# Side-chain substitutions in a minibinder for carbon monoxide dehydrogenase subunit G

Target, carbon monoxide dehydrogenase subunit G from Sulfolobaceae (possibly a single domain): MEFKGTFDVKRTIEAVKGFLINPKQFAECLTGLQSYETNNNVFKAIFKLDVSQMKIPHMTTLTASINANIIEKENSVEINGDGRSAGVGIKFNIILGLKKDEGITRVNWFAKINLGMLSRLLGEENIRRIAEPNINHIINCISSKLSY

Starting minibinder: VRERFRFRDFDFEDFEDGEFDPDIEGLVSYALRLLRRAIADGGGDEEQIADLIEILEEFLRIYRRRQRRRRRRQ

Co-folded model of the target and the binder:
């Protein structure tokens, strides 16, 4: 499954990279985050996501653990990792491309998420119904924090 | 003043090794409901039925693996 978007901030590329490589700065934007641990470029976290919109009887939340590497590049930040939910393997790759444009930084981001058999069981439309609002919240929170 | 989670107070291994995972139970229950519906509708979508059976078998393997880990720790 793939997700993408763009946002602009009135910050330098260096300031945006500094925020994006520091989990202590972006963690409160992560919807459903229960706990996390960071060491150098490694980010480990537990999420509890509200999945009530999937309308599965007696299942309103879904818990996942993730382990990611955050890689800083000159004009991008990459976040790559894996996780588990109910013992099922998850894989994800995120690229946030940064471009300077007349006093702003434009962030073009792309995420690829492989949910394995969870995708086959739950369906991509159901997963998007949960994922898109959460991703939009995360992006808006990051954009807001970088703007002020 | 509320306590915040601390790194040393959290153990990812303990989370994965929990005695019970209600997420598995919920997902298994949903898969079983979908399978019963597919069979009740005359079983016409053999590919869907086979896929649901495969998913349920994988959850059984996950459950058995977790039960063995708990026994080794006791």
């Amino acid at each position: 499954m793939e997700f993408k978007g763009t946002f602009d901030v009135k910050r330098t590329i260096e300031a945006v990279k500094g925020f994006l490589i520091n989990p202590k700065q972006f963690a409160e934007c992560l919807t459903g985050l229960q706990s996390y641990e960071t060491n150098n470029n490694v980010f480990k976290a537990i999420f509890k996501l509200d999945v009530s919109q999937m309308k599965i009887p007696h299942m309103t939340t879904l818990t996942a653990s993730i382990n990611a590497n955050i890689i800083e590049k000159e004009n991008s930040v990459e976040i790559n990792g894996d996780g588990r939910s109910a013992g099922v393997g998850i894989k994800f790759n995120i690229i946030l491309g940064l471009k300077k444009d007349e006093g702003i930084t434009r962030v073009n981001w792309f995420a690829k998420i492989n949910l394995g058999m969870l995708s086959r069981l739950l369906g991509e439309e159901n997963i998007r119904r949960i994922a898109e609002p959460n991703i939009n919240h995360i992006i808006n929170c990051i954009s807001s924090k970088l703007s002020y | 003043v509320r306590e915040r989670f601390r790194f040393r107070d959290f153990d990812f291994e303990d989370f994965e090794d929990g005695e019970f995972d209600p997420d598995i139970e919920g997902l298994v229950s949903y898969a079983l409901r979908l399978l019963r519906r597919a069979i009740a509708d005359g079983g016409g979508d053999e590919e869907q039925i086979a896929d649901l059976i495969e998913i349920l078998e994988e959850f059984l393997r996950i459950y058995r693996r977790r039960q063995r880990r708990r026994r080794r720790r006791q």

The target site combined a hydrophobic, largely helical patch (Met117, Leu118, Leu121 and Leu122, bordered by Arg120), loops bearing Pro57, Met59 and Ala86, and a strand face including Ile46 and Thr63. The binder met it mainly through its second and third helices. Each variant was compared with the parent sequence, meaning the best design up to that point. All structures and outcomes here were computed, and none was checked by experiment.

## The binder's amino terminus and the helical patch

With V1S/F5K, predicted affinity fell sharply. The variant had no reliable docked position. Neither binder Val1 nor Phe5, in the first helix, had touched the target consistently, so the contacts did not explain the loss.

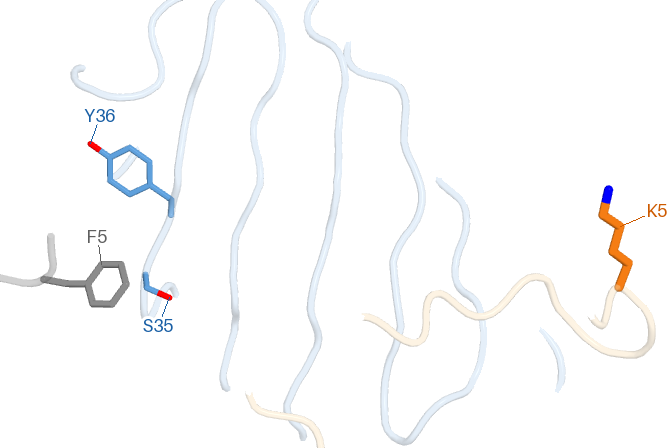
F5K laid onto the parent's pose near target Ser35 and Tyr36, with the old side chain gray, the new one orange and target residues blue. The close-ups each come from a single predicted structure, whose polar contacts are dashed; some don't hold up in repeat predictions, and the text doesn't count them.

D21I/R33L/D51P/R66F was predicted to destabilize the complex greatly, leaving its arrangement uncertain. Binder Arg33 had rested on target Pro57, and Asp51 had formed a salt bridge with Arg120, while Asp21 and Arg66 only grazed Ala86. Proline cannot supply that charge and tends to disrupt helices, making it a plausible cause among the four.

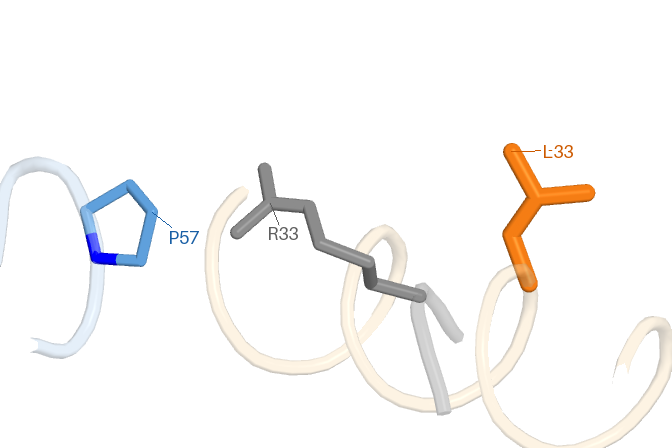
R33L overlaid on the parent's pose beside target Pro57.

The modelled interface deteriorated severely with F59Y/I62T, and no dependable pose emerged. In the third helix, binder Phe59 had packed against target Val88 and Met117, and Ile62 against Gly87. Both substitutions added hydroxyl groups, which may have been costly to bury there.

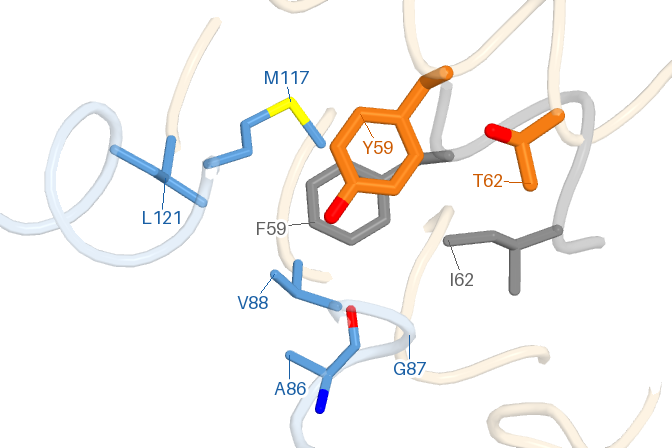
F59Y/I62T with target Gly87, Val88 and Met117.

Predicted binding was far weaker for I24M/G26A, which could not be placed with confidence. Binder Ile24 had lain against target Ala86, and Gly26 had brushed Met59. A longer side chain or an added methyl group might have disturbed the second helix's fit.

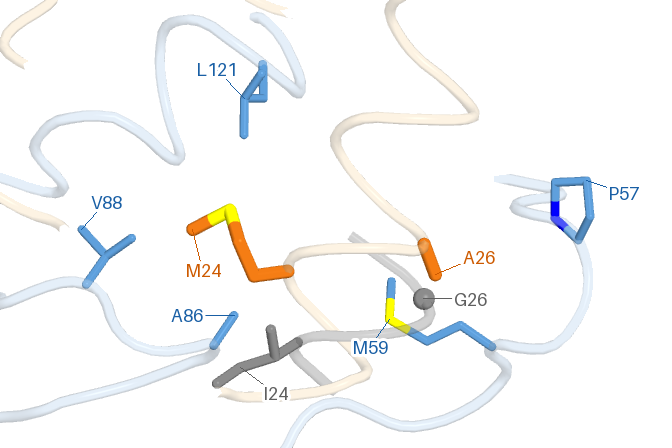
I24M/G26A near target Met59 and Ala86.

## The strand face

F12L/A31G left predicted affinity essentially unchanged, and was not kept. Binder residue 12 exchanged a faint contact with target Lys44 for one with Ser65, while removing the Ala31 methyl group loosened packing on Leu121. Neither original side chain seemed essential in this parent.

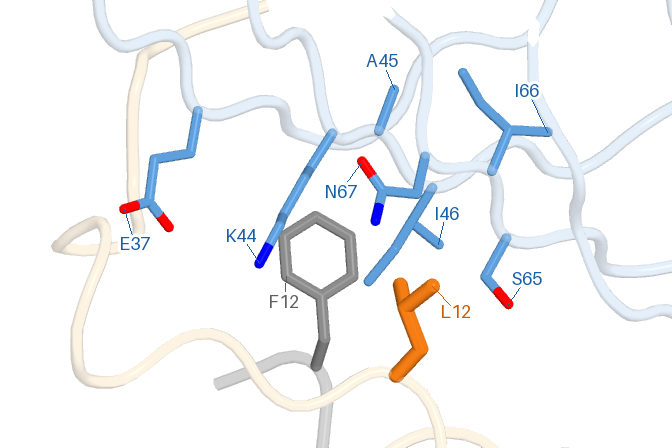
F12L near target Lys44, Ile46 and Ser65.

For F10Y/E16K/D21S/D51L, predicted affinity dropped steeply. No trustworthy pose remained. Binder Phe10 and Asp21 had made little or no contact, but Glu16 and Asp51 had paired with target Arg84 and Arg120. Reversing one charge and removing the other probably sacrificed both salt bridges.

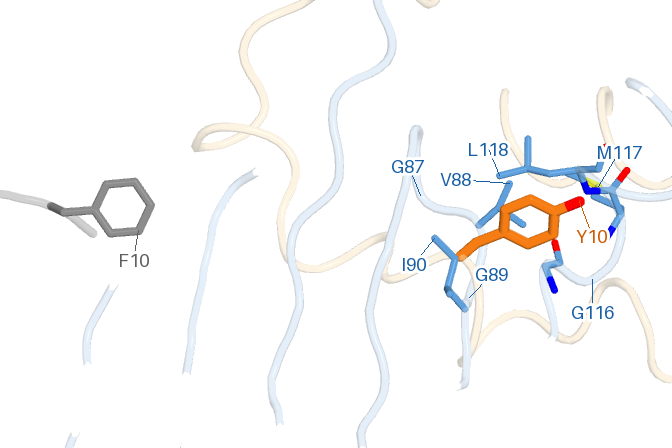
F10Y superimposed on the parent's pose near target Val88, Met117 and Leu118.

The modelled interface improved with V1S/E3V/F15Y/E25L, which became the parent sequence. Binder Tyr15 kept the phenylalanine's packing on target Ile46 and also reached Thr63; the other three positions made no lasting contact. Elsewhere, binder Glu16 gained a hydrogen bond to Ser65 and Tyr30 met Pro57, although the Ala31 packing and the Glu54 salt bridge to Arg120 were lost. Tyrosine plausibly suited this partly polar surface, but its contribution was not isolated.

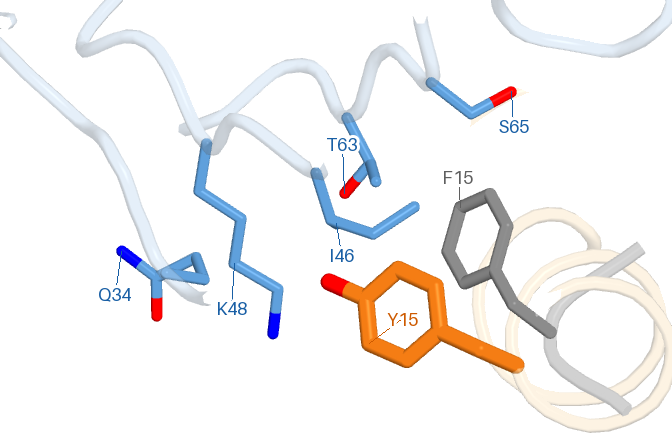
F15Y among target Ile46, Lys48 and Thr63.

## The hydrophobic center and the first helix

L52A/I62M made predicted binding much weaker, with no well-defined pose. Binder Leu52 had only skimmed target Leu121, so shortening it may instead have loosened the binder's own core. Methionine, like threonine earlier, replaced the Ile62 that fitted against Gly87, though neither was tried alone.

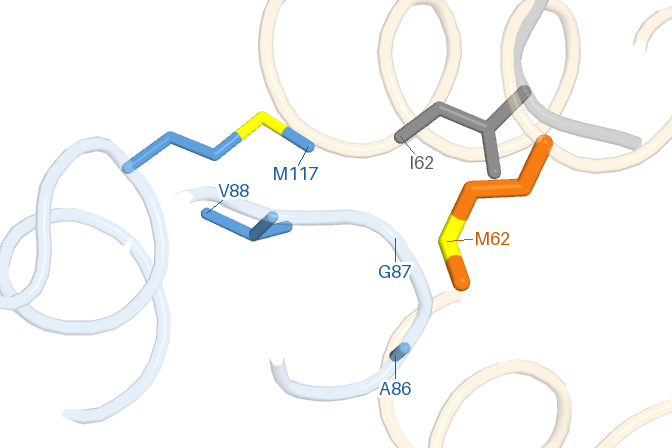
I62M laid onto the parent's pose near target Ala86 and Gly87.

Predicted affinity held about level with F5N/F7Y/G26F/L27F, and the parent sequence was retained. Binder Phe26 packed on target His58 and Met59, and Phe27 extended the leucine's contacts to Leu62, Ala86, Leu118 and Leu122. However, Asn5 gave up Tyr36, residue 7 moved from Ser35 and Glu37 to Lys44, and binder Phe12, Glu16 and Tyr30 lost contacts with Ile46, Ser65 and Pro57, respectively. Gains and losses may have cancelled.

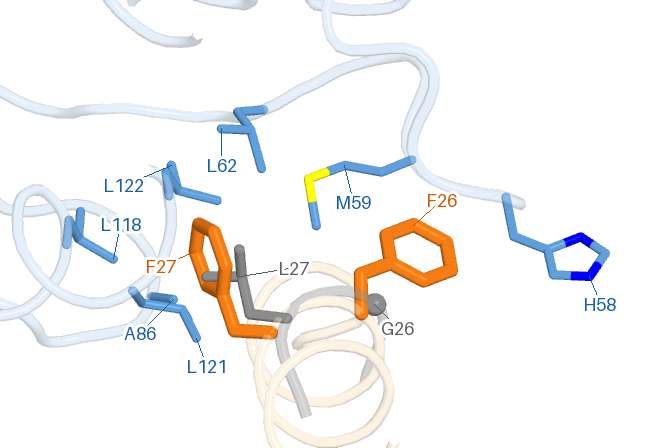
G26F/L27F with target His58, Met59, Leu118 and Leu121.

F5K/R64A was predicted to stabilize the complex and was carried forward. Binder Lys5 lost the phenylalanine's packing on target Tyr36, and residue 64 made no steady contact before or after. Binder Phe20 now packed on Ala86, suggesting an indirect effect. Both V1S and F5K were now in the parent sequence, so their earlier loss evidently depended on the surrounding sequence.

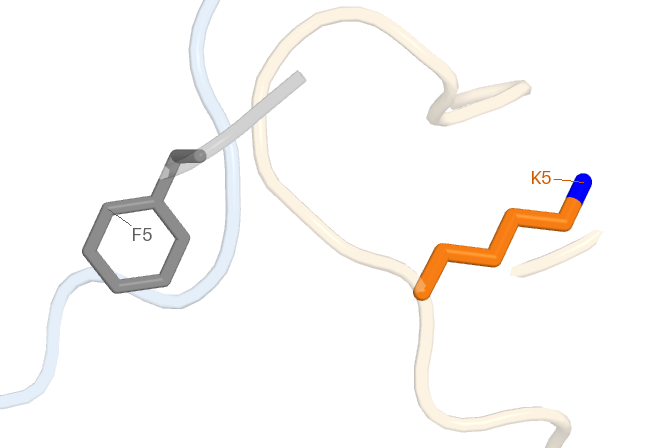
F5K with the old binder laid onto the new pose, and no target residue close enough to draw.

## Around target Arg120 and Ala86

Predicted affinity fell heavily with F20M/L34F/D51N/E54R, and the docking became uncertain. Binder Phe20 had covered target Ala86, and Leu34 had lightly touched Leu121. Asp51 and Glu54 both formed salt bridges with Arg120 in this parent, so neutralizing one and reversing the other probably replaced attraction with repulsion.

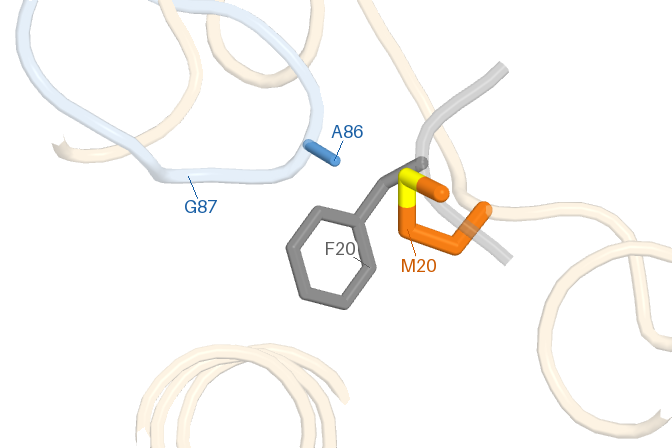
F20M overlaid on the parent's pose beside target Ala86 and Gly87.

Predicted binding was stronger with R6A/Q48R, the next parent sequence. Binder residue 6 still only grazed target Ser35. Whereas Gln48 had made no steady contact, Arg48 hydrogen-bonded to the backbone of target Arg120. Its long side chain could donate to a carbonyl while the binder's acids engaged the target's charge, a likely but unisolated source of the gain.

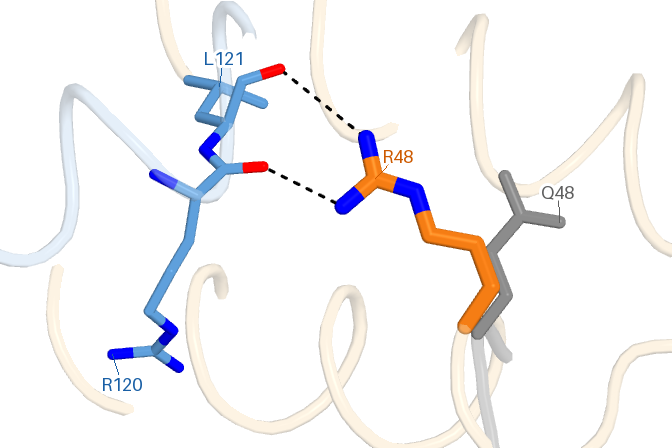
Q48R with target Arg120 and Leu121.

With I24V/G26A, the modelled interface deteriorated, and the variant was set aside. Binder Val24 packed on target Ala86, which Ile24 by now scarcely reached, and Ala26 packed on Met59 where glycine had only brushed the loop. Yet binder Phe10 lost Ser35, and Phe12 lost Tyr36 and Glu37. Closer local contact may have come at the strand face's expense.

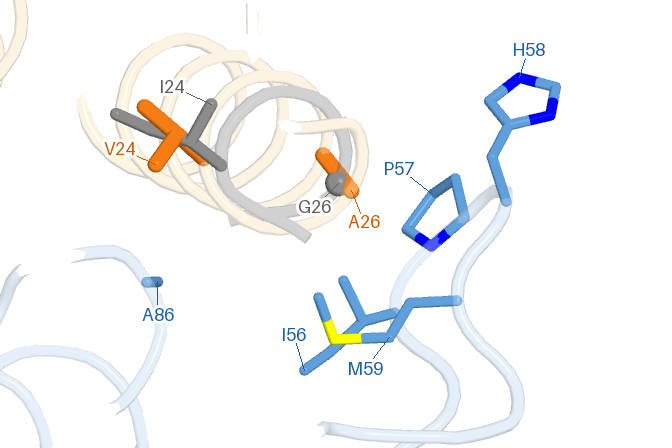
I24V/G26A near target Pro57, Met59 and Ala86.

R2V/I24V lowered predicted affinity. Binder residue 2 stayed clear of the target, and Val24 again settled on Ala86. Although Phe12 gained target Ser65, the same Phe10 and Phe12 contacts disappeared, pointing to the shared I24V as a possible cause.

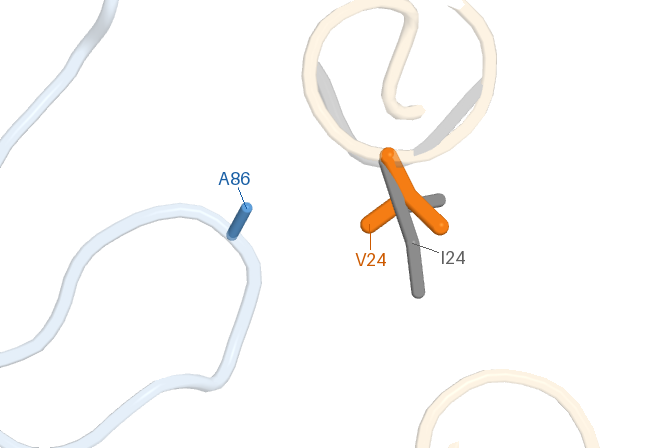
I24V beside target Ala86.

## Aromatic contacts along the second helix

F12P/I24V was predicted to destabilize the complex. Binder Phe12 had by now spread across target Ser35 to Glu37 and Lys44 to Ile46, whereas proline made no steady contact. Val24 still met Ala86, but binder Phe10, Tyr15 and Glu16 lost Ser35, Ile46 and Ser65, respectively. Removing the ring probably loosened this region, although I24V may have shared responsibility.

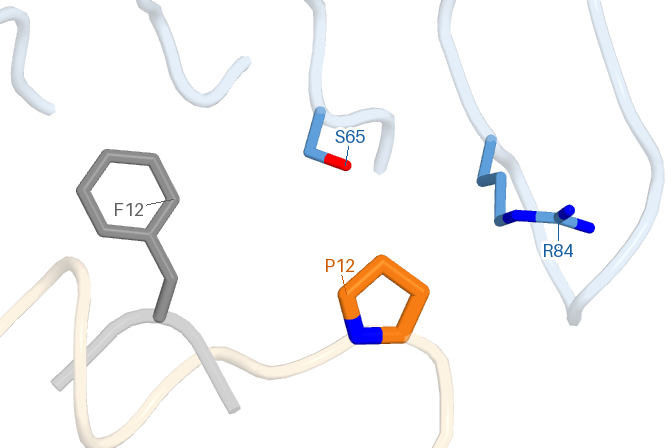
F12P near target Ser65 and Arg84, with the old binder laid onto the new pose.

Predicted binding was far weaker with E19D/L27Y/Y30W/E58L, for which no reliable pose was found. Binder Glu19 had paired with target Lys48 and touched Thr63, and Glu58 had rested on Met117. Leu27 and Tyr30 had packed around Leu121 and the Pro57 loop. Since a variant with Phe27 had been tolerated, a buried hydroxyl seemed likelier trouble there than ring size. Bulkier Trp30 or shorter Asp19 could also have contributed.

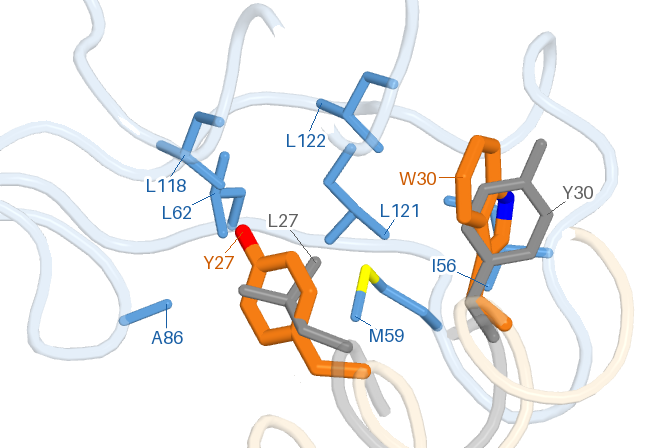
L27Y/Y30W among target Ile56, Met59, Leu118, Leu121 and Leu122.

## What the predictions favor at this site

The best design overall carried V1S/E3V/F5K/R6A/F15Y/E25L/Q48R/R64A. Its predicted binding was far stronger than that of the starting minibinder, and its interface was modelled with confidence.

Final sequence: SRVRKAFRDFDFEDYEDGEFDPDILGLVSYALRLLRRAIADGGGDEERIADLIEILEEFLRIYARRQRRRRRRQ

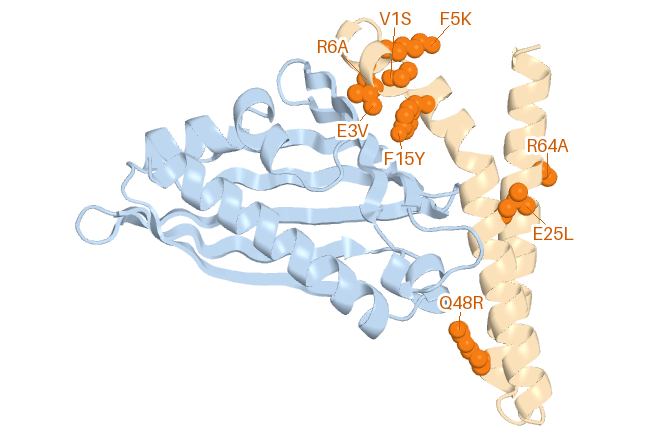
The final complex, with the target pale blue, the binder pale orange and side chains differing from the start as orange spheres.

The predictions favored a hydrophobic center, with binder Leu27, Tyr30, Ile55 and Phe59 around target Leu121, Ile62 against Gly87 and Phe20 on Ala86. On the strand face, they favored aromatic rings at binder positions 10, 12 and 15, all meeting target Ile46. Polar contacts completed the interface: binder Asp51 and Glu54 paired with Arg120, Glu19 paired with Lys48, and Glu16, Asp23, Arg33 and Arg48 hydrogen-bonded to Ser65 and the backbones of Thr63, Lys55 and Arg120, respectively.

The models argued against removing or reversing the acids facing Arg120, adding hydroxyl groups at binder positions 27, 59 or 62, placing proline in the contact helices, and replacing Ile24. Because every variant combined substitutions, these preferences remained inferences, and closer packing at one position did not by itself bring stronger predicted binding.